The target is a DUF4375 domain-containing protein from Clostridiaceae: MEKETCNIICIEKDQERNAIIELTENEDTVTIKFSVGELVLTKEGDNYFETLIKLREELEKMDIKLLCKGCCKNVYPSGMLLNMGAGRNAYTLIYGEQAKRNSLVDIFDTCLLDEYATIQEQSEYFENWILSLRR

The starting binder is a nanobody (VHH): QVQLQESGGGLVQAGGSLRLSCAASGSDSDFIDMGWYRQAPGKQREFVAISLDGHNRAAGSVKGRFTISRDNAKNTVYLQMNSLEPEDTAVYYCNVGNIVTEYWGQGTQVTVSA

Predicted complex (target, then binder):
Amino acid sequence: MEKETCNIICIEKDQERNAIIELTENEDTVTIKFSVGELVLTKEGDNYFETLIKLREELEKMDIKLLCKGCCKNVYPSGMLLNMGAGRNAYTLIYGEQAKRNSLVDIFDTCLLDEYATIQEQSEYFENWILSLRR
Amino acid sequence: QVQLQESGGGLVQAGGSLRLSCAASGSDSDFIDMGWYRQAPGKQREFVAISLDGHNRAAGSVKGRFTISRDNAKNTVYLQMNSLEPEDTAVYYCNVGNIVTEYWGQGTQVTVSA
């Protein structure tokens, strides 16, 4: 069982707060424990990216923006990263360009508020990126 | 079209070593994800290792014994397997892809005798 702790900034009511993210990895599952102040949310799943989406669903209802790369508009994993890499890494996508090896990021690295996107906005960017490769 | 040429499998005694190779050829050769799965008889295919841009990941069962590497100029991914054990016996599959597509090799047999 692997365990790791990250400090990530989140935005709540226009205020920066430090969130503590605890990552645990067992054989077939990962766990994300999010803590900010008295709020504690724990989610489990098959990989970190999809488990982060489960956490984001709760945070979006509370209007809390977690500023990590996995919540950035133009960041998305390949199927191999989800299945083989536990979903920890993802690619930064640029319209008209295929994903490149040097565009790989850790989804728990810090991102800027200007890069943040909702789950829906992130998904729409990815679909548009796919279409941009056909032009 | 992409073609995968796997090599390096075979029979080896416990404690021995093998080096698997998988060369990708075809149109664009800039695959960003390259890795290995294995499947033992009667079991599900399991992750072995993946090579990301200089950042590699291996399954816990092979950590410290298997090393993945790649030669981007040759579009080739390697799996160096050391300290082989009978439980490593399986068909090893090369897997390469980009964010929208994946390709699988035909598999190469690795047999580790006691």

The site combines a helical stretch around target Met80 and Met84, a strand bearing Tyr91, a loop from Gln98 to Arg101, and a helix presenting Phe126 and Trp129. All three CDRs of the nanobody contact it, as do framework residues including Tyr37 and Phe47. Both chains are numbered sequentially, without an antibody numbering scheme. All structures are predicted, and the effect of each mutation is inferred from the computed interface rather than measured. Each candidate is built on, and compared with, the best design so far, called the reference.

The first candidate carries I99M in CDR3, where Ile99 rests against target Ser78, Phe126 and Trp129. Predicted binding is greatly improved, and this candidate becomes the reference. Met99 keeps those partners and also reaches target Tyr76, Pro77, Tyr91 and Leu93, although a backbone hydrogen bond from binder Phe31 to target Arg101 is lost. The longer, unbranched side chain probably fills this aromatic-rich pocket more completely.

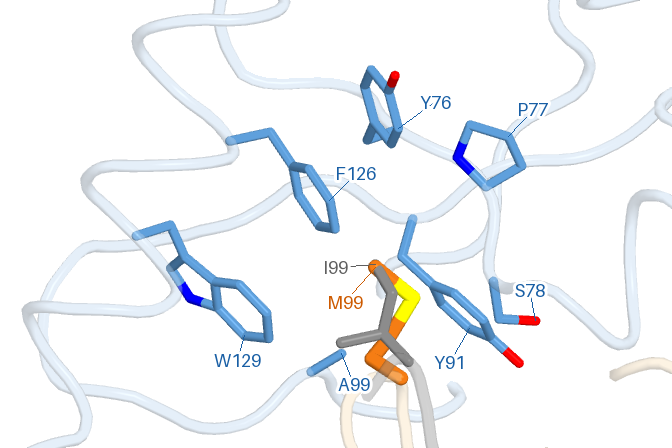
I99M beside target Tyr76, Pro77, Tyr91, Phe126 and Trp129, with the old side chain in gray, the new one in orange and target residues in blue. The close-ups each come from a single predicted structure, whose polar contacts are dashed; the description keeps to bonds found in a majority of the models.

V100Y alters the neighboring binder residue, a valine that touches target Trp129. The mutation is predicted to be harmless, but brings no gain and is not kept. Tyr100 contacts target Trp129 and Leu133 and forms a hydrogen bond to Gln98. Binder Asn98 meanwhile loses its contact with that glutamine, so gains and losses may cancel.

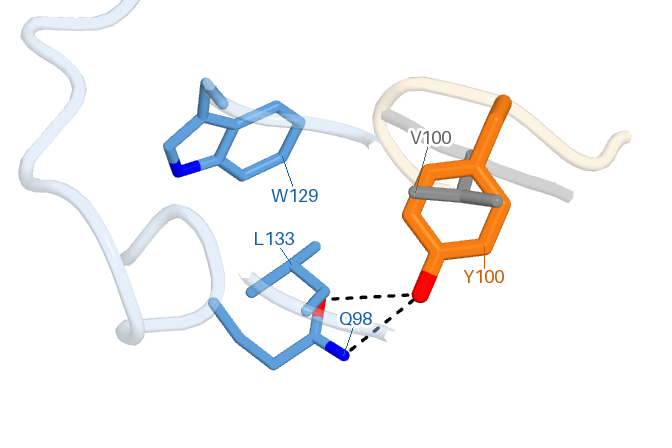
V100Y with target Gln98, Trp129 and Leu133.

In CDR2, D53M replaces an aspartate that lies against target Arg101. This candidate is predicted to bind far worse and is dropped. Met53 contacts target Leu104 instead, and target Arg101 forms a hydrogen bond with binder Asn75. A negative charge near the arginine appears to be worth more than the new hydrophobic contact.

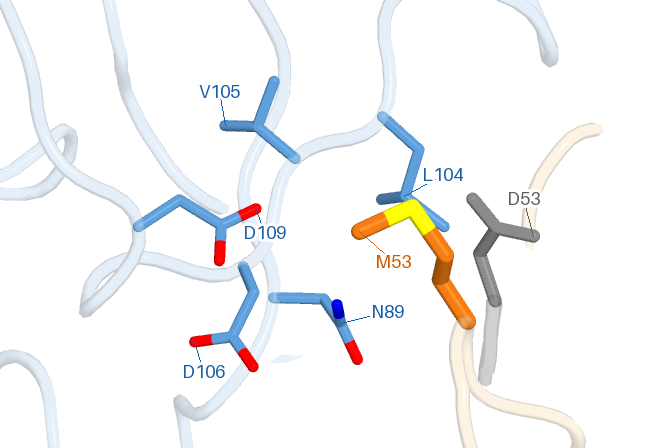
D53M near target Asn89, Leu104, Val105 and Asp106, with the old binder laid onto the new pose.

D33R+I50W changes binder Asp33, which hydrogen-bonds to target Ser78 and Tyr91 and touches Met80, and binder Ile50, which sits on target Met80 and Met84. Predicted binding is sharply reduced, and the reference stands. The candidate cannot be placed reliably on the target, so its contacts are unknown. Both new side chains are much larger and may crowd the center of the interface, but their effects cannot be separated.

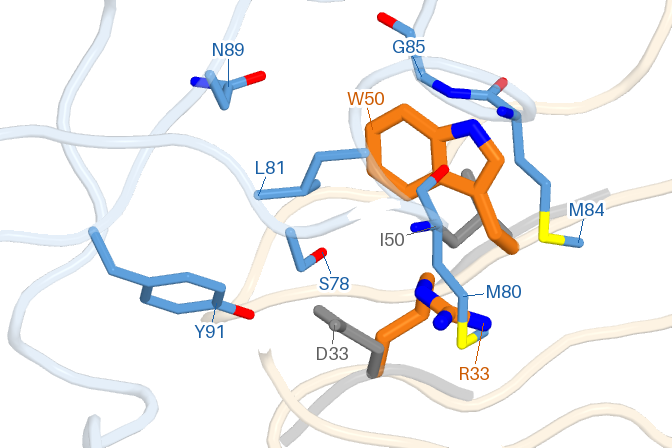
D33R+I50W laid onto the earlier design's pose, with target Ser78, Met80, Met84 and Tyr91.

The next candidate carries L52F in CDR2, where the reference's leucine only grazes target Leu81, Asn89 and Leu104. The mutation is predicted to be helpful and is carried forward. Phe52 settles against these same residues, and binder Asp53 gains a contact with target Leu104. The broad aromatic ring likely closes a gap that leucine leaves open.

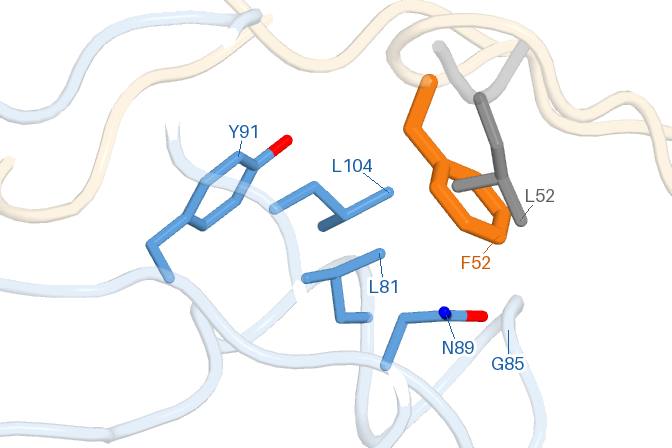
L52F among target Leu81, Asn89, Tyr91 and Leu104.

D33N converts the CDR1 aspartate that bonds to target Ser78 and Tyr91 into its neutral amide. The candidate is predicted to bind worse, so Asp33 stays. Asn33 retains the hydrogen bonds and the contact with target Met80, so the contacts alone do not explain the result. One possibility is that a charged carboxylate accepts stronger hydrogen bonds from these hydroxyl groups than an amide does.

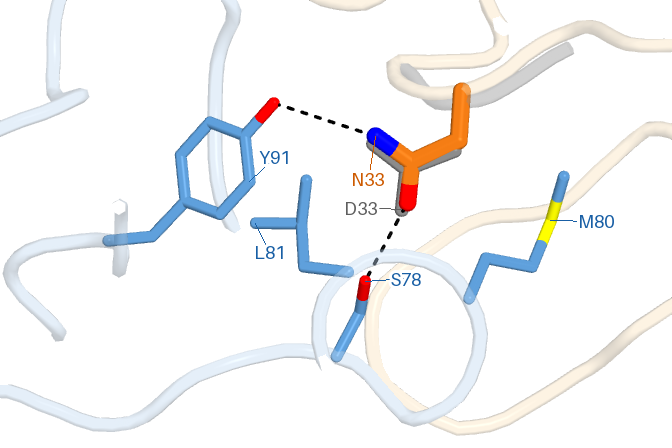
D33N with target Ser78, Met80, Leu81 and Tyr91.

D30N makes the same substitution at a CDR1 position that has no stable contact with the target. Predicted binding is unchanged, and the reference is retained. Asn30 also finds no lasting partner, which suggests that the charge here matters little in this background.

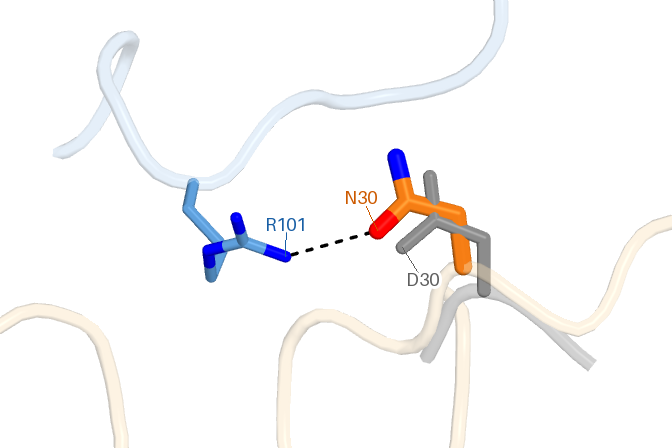
D30N shown with target Arg101.

V100L returns to the CDR3 valine beside target Trp129. It is predicted to be harmless, with no advantage, and is not adopted. Leu100 keeps that contact and extends to target Ile130. As with tyrosine, covering more of this helix seems to add little by itself.

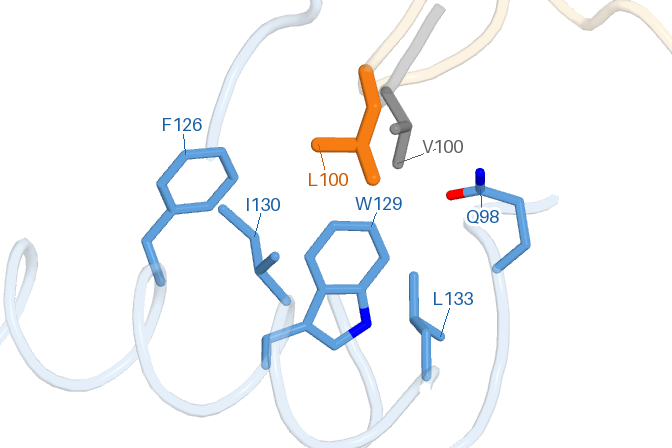
V100L alongside target Phe126, Trp129, Ile130 and Leu133.

D30N+F52L pairs the change at the unengaged binder Asp30 with replacement of the ring lying on target Leu81, Asn89 and Leu104. The combination is predicted to be harmful and is set aside. Asn30 again makes no stable contact, and Leu52 holds only target Leu81, while binder Asp53 loses target Leu104. Since D30N alone is neutral on this reference, removal of the ring is the likely cause.

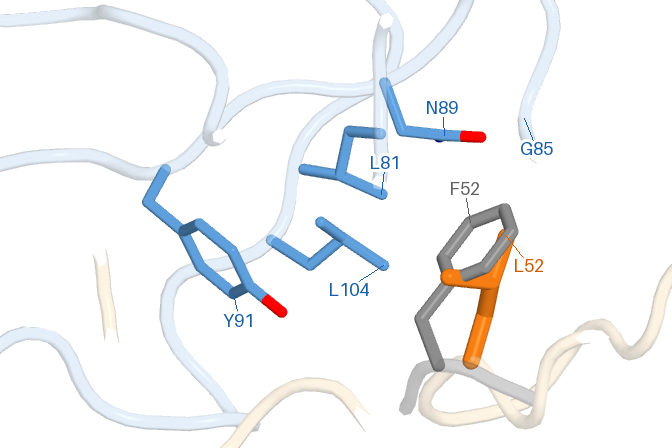
F52L with target Leu81, Asn89, Tyr91 and Leu104.

D30N+G54R changes Asp30 in CDR1 and Gly54 in CDR2, neither of which contacts the target consistently. This candidate is predicted to bind better, and both mutations enter the reference. Asn30 now touches target Gln98 and hydrogen-bonds to the backbone of target Ala99, whereas Arg54 has no stable partner. Binder Asp33 gains packing against target Tyr91, and binder Asn98 loses target Gln98. Because D30N alone is neutral, the gain appears to need G54R, by itself or together with Asn30. Replacing a flexible glycine might adjust how the loops sit, but the contacts do not establish this.

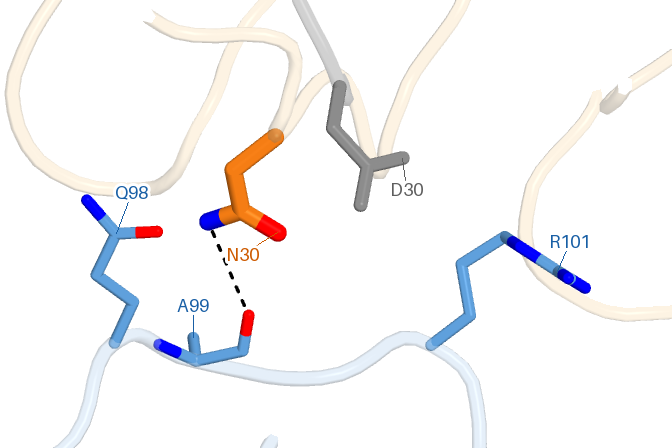
D30N with target Gln98, Ala99 and Arg101.

D28F+N30S+F52L alters binder Asp28, which brushes target Gln98, binder Asn30, which engages target Gln98 and Ala99, and binder Phe52, on the patch around target Leu81. Predicted binding is reduced, and none of the mutations is kept. Phe28 and Ser30 make no stable contacts, and Leu52 reaches only target Leu104. Packing is also lost between binder Asp33 and target Tyr91, and between binder Met99 and target Ala99. The result fits the earlier preference for Phe52, although the CDR1 mutations may contribute.

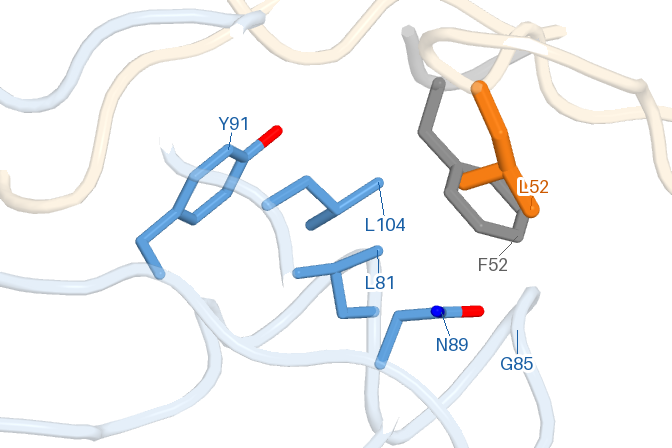
F52L beside target Leu81, Gly85, Asn89 and Leu104.

D53E adds a methylene group to the binder aspartate that contacts target Arg101 and Leu104. The mutation is predicted to be harmful, and Asp53 remains. Glu53 keeps both partners, but the contacts of CDR1 change: Phe31 regains its backbone hydrogen bond to target Arg101, while binder Asn30 loses target Gln98 and Ala99. Charge alone therefore seems insufficient at position 53, where extra length may disturb the neighboring loop.

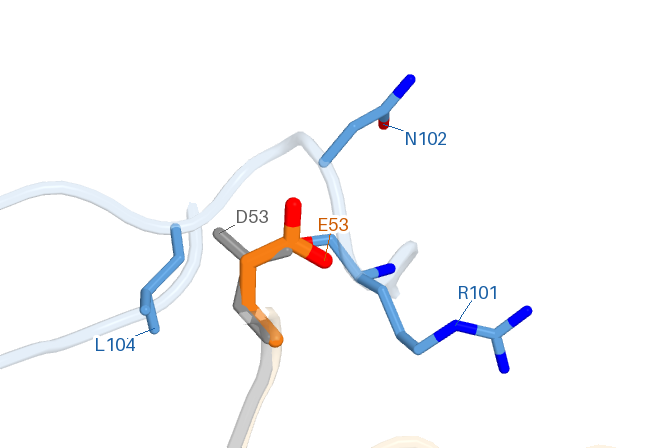
D53E with target Arg101, Asn102 and Leu104.

F52W+D53W+R57L changes several CDR2 residues at once. Phe52 and Asp53 together cover target Leu81, Asn89, Arg101 and Leu104. Binder Arg57 forms a salt bridge with target Glu25, hydrogen-bonds to the backbone of Met84 and touches Gly85. The candidate is predicted to bind far worse and is discarded. No dependable pose emerges. Crowding by adjacent tryptophans and the loss of charged side chains are both plausible causes, and no single mutation can be blamed.

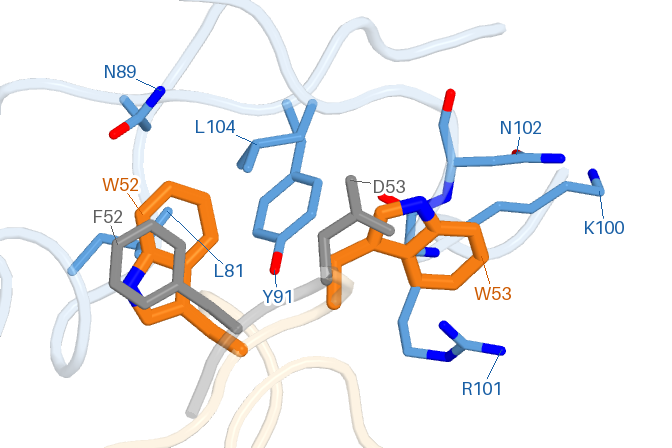
F52W+D53W laid onto the earlier design's pose, with target Leu81, Asn89, Arg101 and Leu104.

R57N changes only the binder arginine that links target Glu25, Met84 and Gly85. Predicted binding is greatly reduced, so Arg57 is retained. Asn57 preserves the hydrogen bond to the target Met84 backbone but loses the salt bridge and the Gly85 contact, and binder Asn30 lets go of target Gln98 and Ala99. The reach and positive charge of arginine probably anchor this side of the interface.

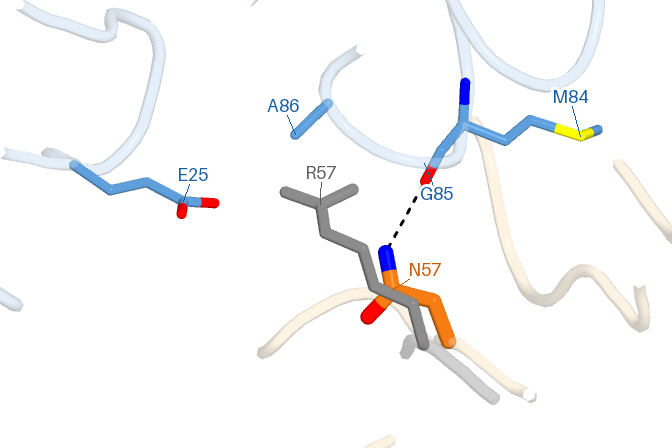
R57N with target Glu25, Met84, Gly85 and Ala86.

N56A+A58Y+V100L changes the residues flanking binder Arg57, neither in stable contact with the target, along with the valine on target Trp129. Predicted binding is improved, and the candidate becomes the reference. Ala56 and Tyr58 make no stable contacts either, while Leu100 adds target Ile130. Binder Asn95 gains target Met84, and binder Asn30 loses target Gln98. V100L alone is neutral on an earlier reference, so an indirect effect on the shape of CDR2 is possible, but no mutation can be credited individually.

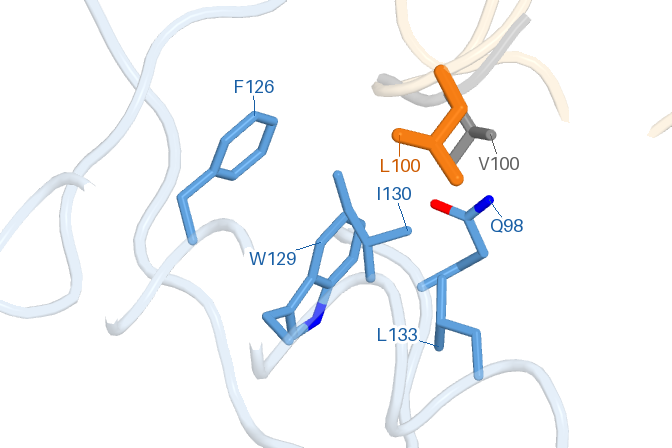
V100L with target Gln98, Phe126, Trp129 and Ile130.

I32M replaces a CDR1 isoleucine nestled against target Tyr91, Ala99, Lys100 and Arg101. The candidate is predicted to bind about as well as the reference, which stays in place. Met32 contacts the same residues. Unlike at position 99, methionine apparently finds no additional space to fill.

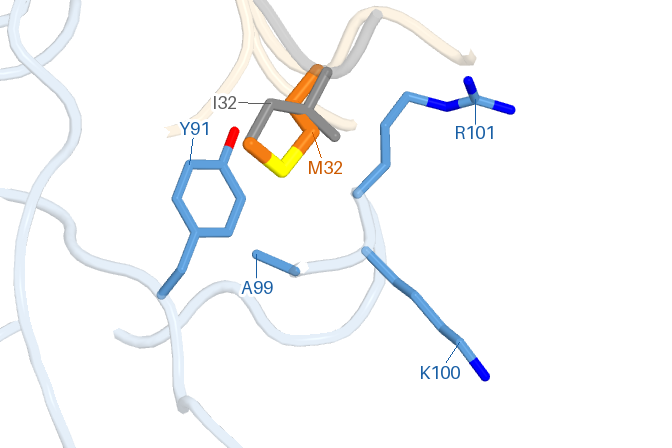
I32M among target Tyr91, Ala99, Lys100 and Arg101.

N30Q lengthens binder Asn30, which has no persistent target contact in the current reference. Predicted binding is unchanged, and the mutation is not kept. Gln30 is likewise unengaged, consistent with a peripheral position whose contacts come and go.

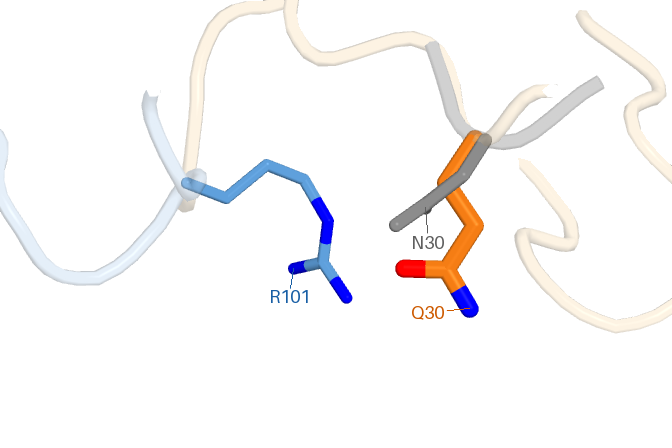
N30Q shown with target Arg101.

I50E+D53Y+V96I alters binder Ile50, on target Met80 and Met84, binder Asp53, beside target Arg101 and Leu104, and binder Val96, which only skims target Met80. The set is predicted to be very harmful and is rejected. The pose is too uncertain to assign contacts. Burying a glutamate against the methionines and removing Asp53 could each be costly, though the individual effects, including that of V96I, are unresolved.

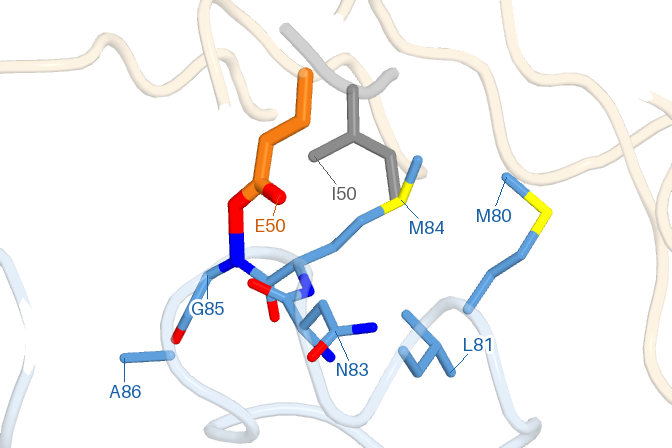
I50E with target Met80, Leu81, Asn83 and Met84.

The best design overall carries D30N+L52F+G54R+N56A+A58Y+I99M+V100L. Its interface is modelled with confidence, and it is predicted to bind far better than the starting nanobody.

Its sequence is: QVQLQESGGGLVQAGGSLRLSCAASGSDSNFIDMGWYRQAPGKQREFVAISFDRHARYAGSVKGRFTISRDNAKNTVYLQMNSLEPEDTAVYYCNVGNMLTEYWGQGTQVTVSA

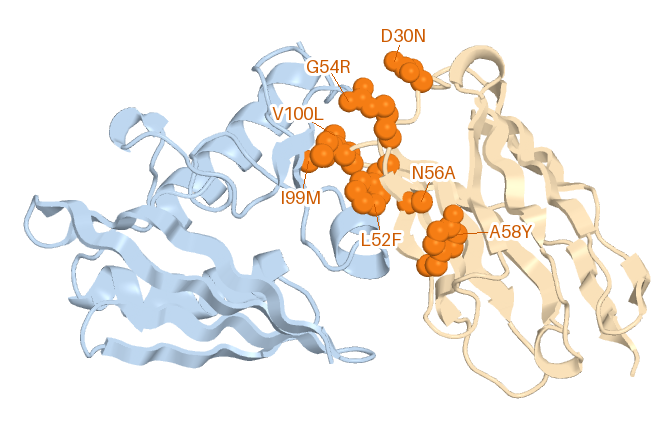
The whole final complex, with the target in pale blue, the binder in pale orange and the side chains that differ from the start as orange spheres.

The predictions favor a binder that fills the target's hydrophobic recesses with well-fitted side chains. The clearest gains come from a long, flexible methionine at binder position 99, in the pocket lined by target Tyr76, Tyr91, Phe126 and Trp129, and from a phenylalanine at position 52, against target Leu81, Asn89 and Leu104. Binder Ile50, Tyr37 and Phe47 provide a nonpolar surface for target Met84, with Ile50 also covering target Met80, although none is tested alone.

Around this core, the predictions favor specific charged residues on the binder: Arg57 for the salt bridge to target Glu25, Asp33 for the hydroxyls of target Ser78 and Tyr91, and the short Asp53 beside target Arg101. Binder positions 30, 32 and 100 tolerate the single substitutions tried. Arg54, Ala56 and Tyr58 of the binder belong to favorable combinations, but make no stable target contact and have no established individual role. The changes to avoid, by these predictions, are neutralizing binder Asp33 or Arg57, lengthening or neutralizing Asp53, and returning Phe52 to leucine. Combinations that put bulky or newly charged residues at binder positions 33, 50, 52 and 53 are also strongly disfavored.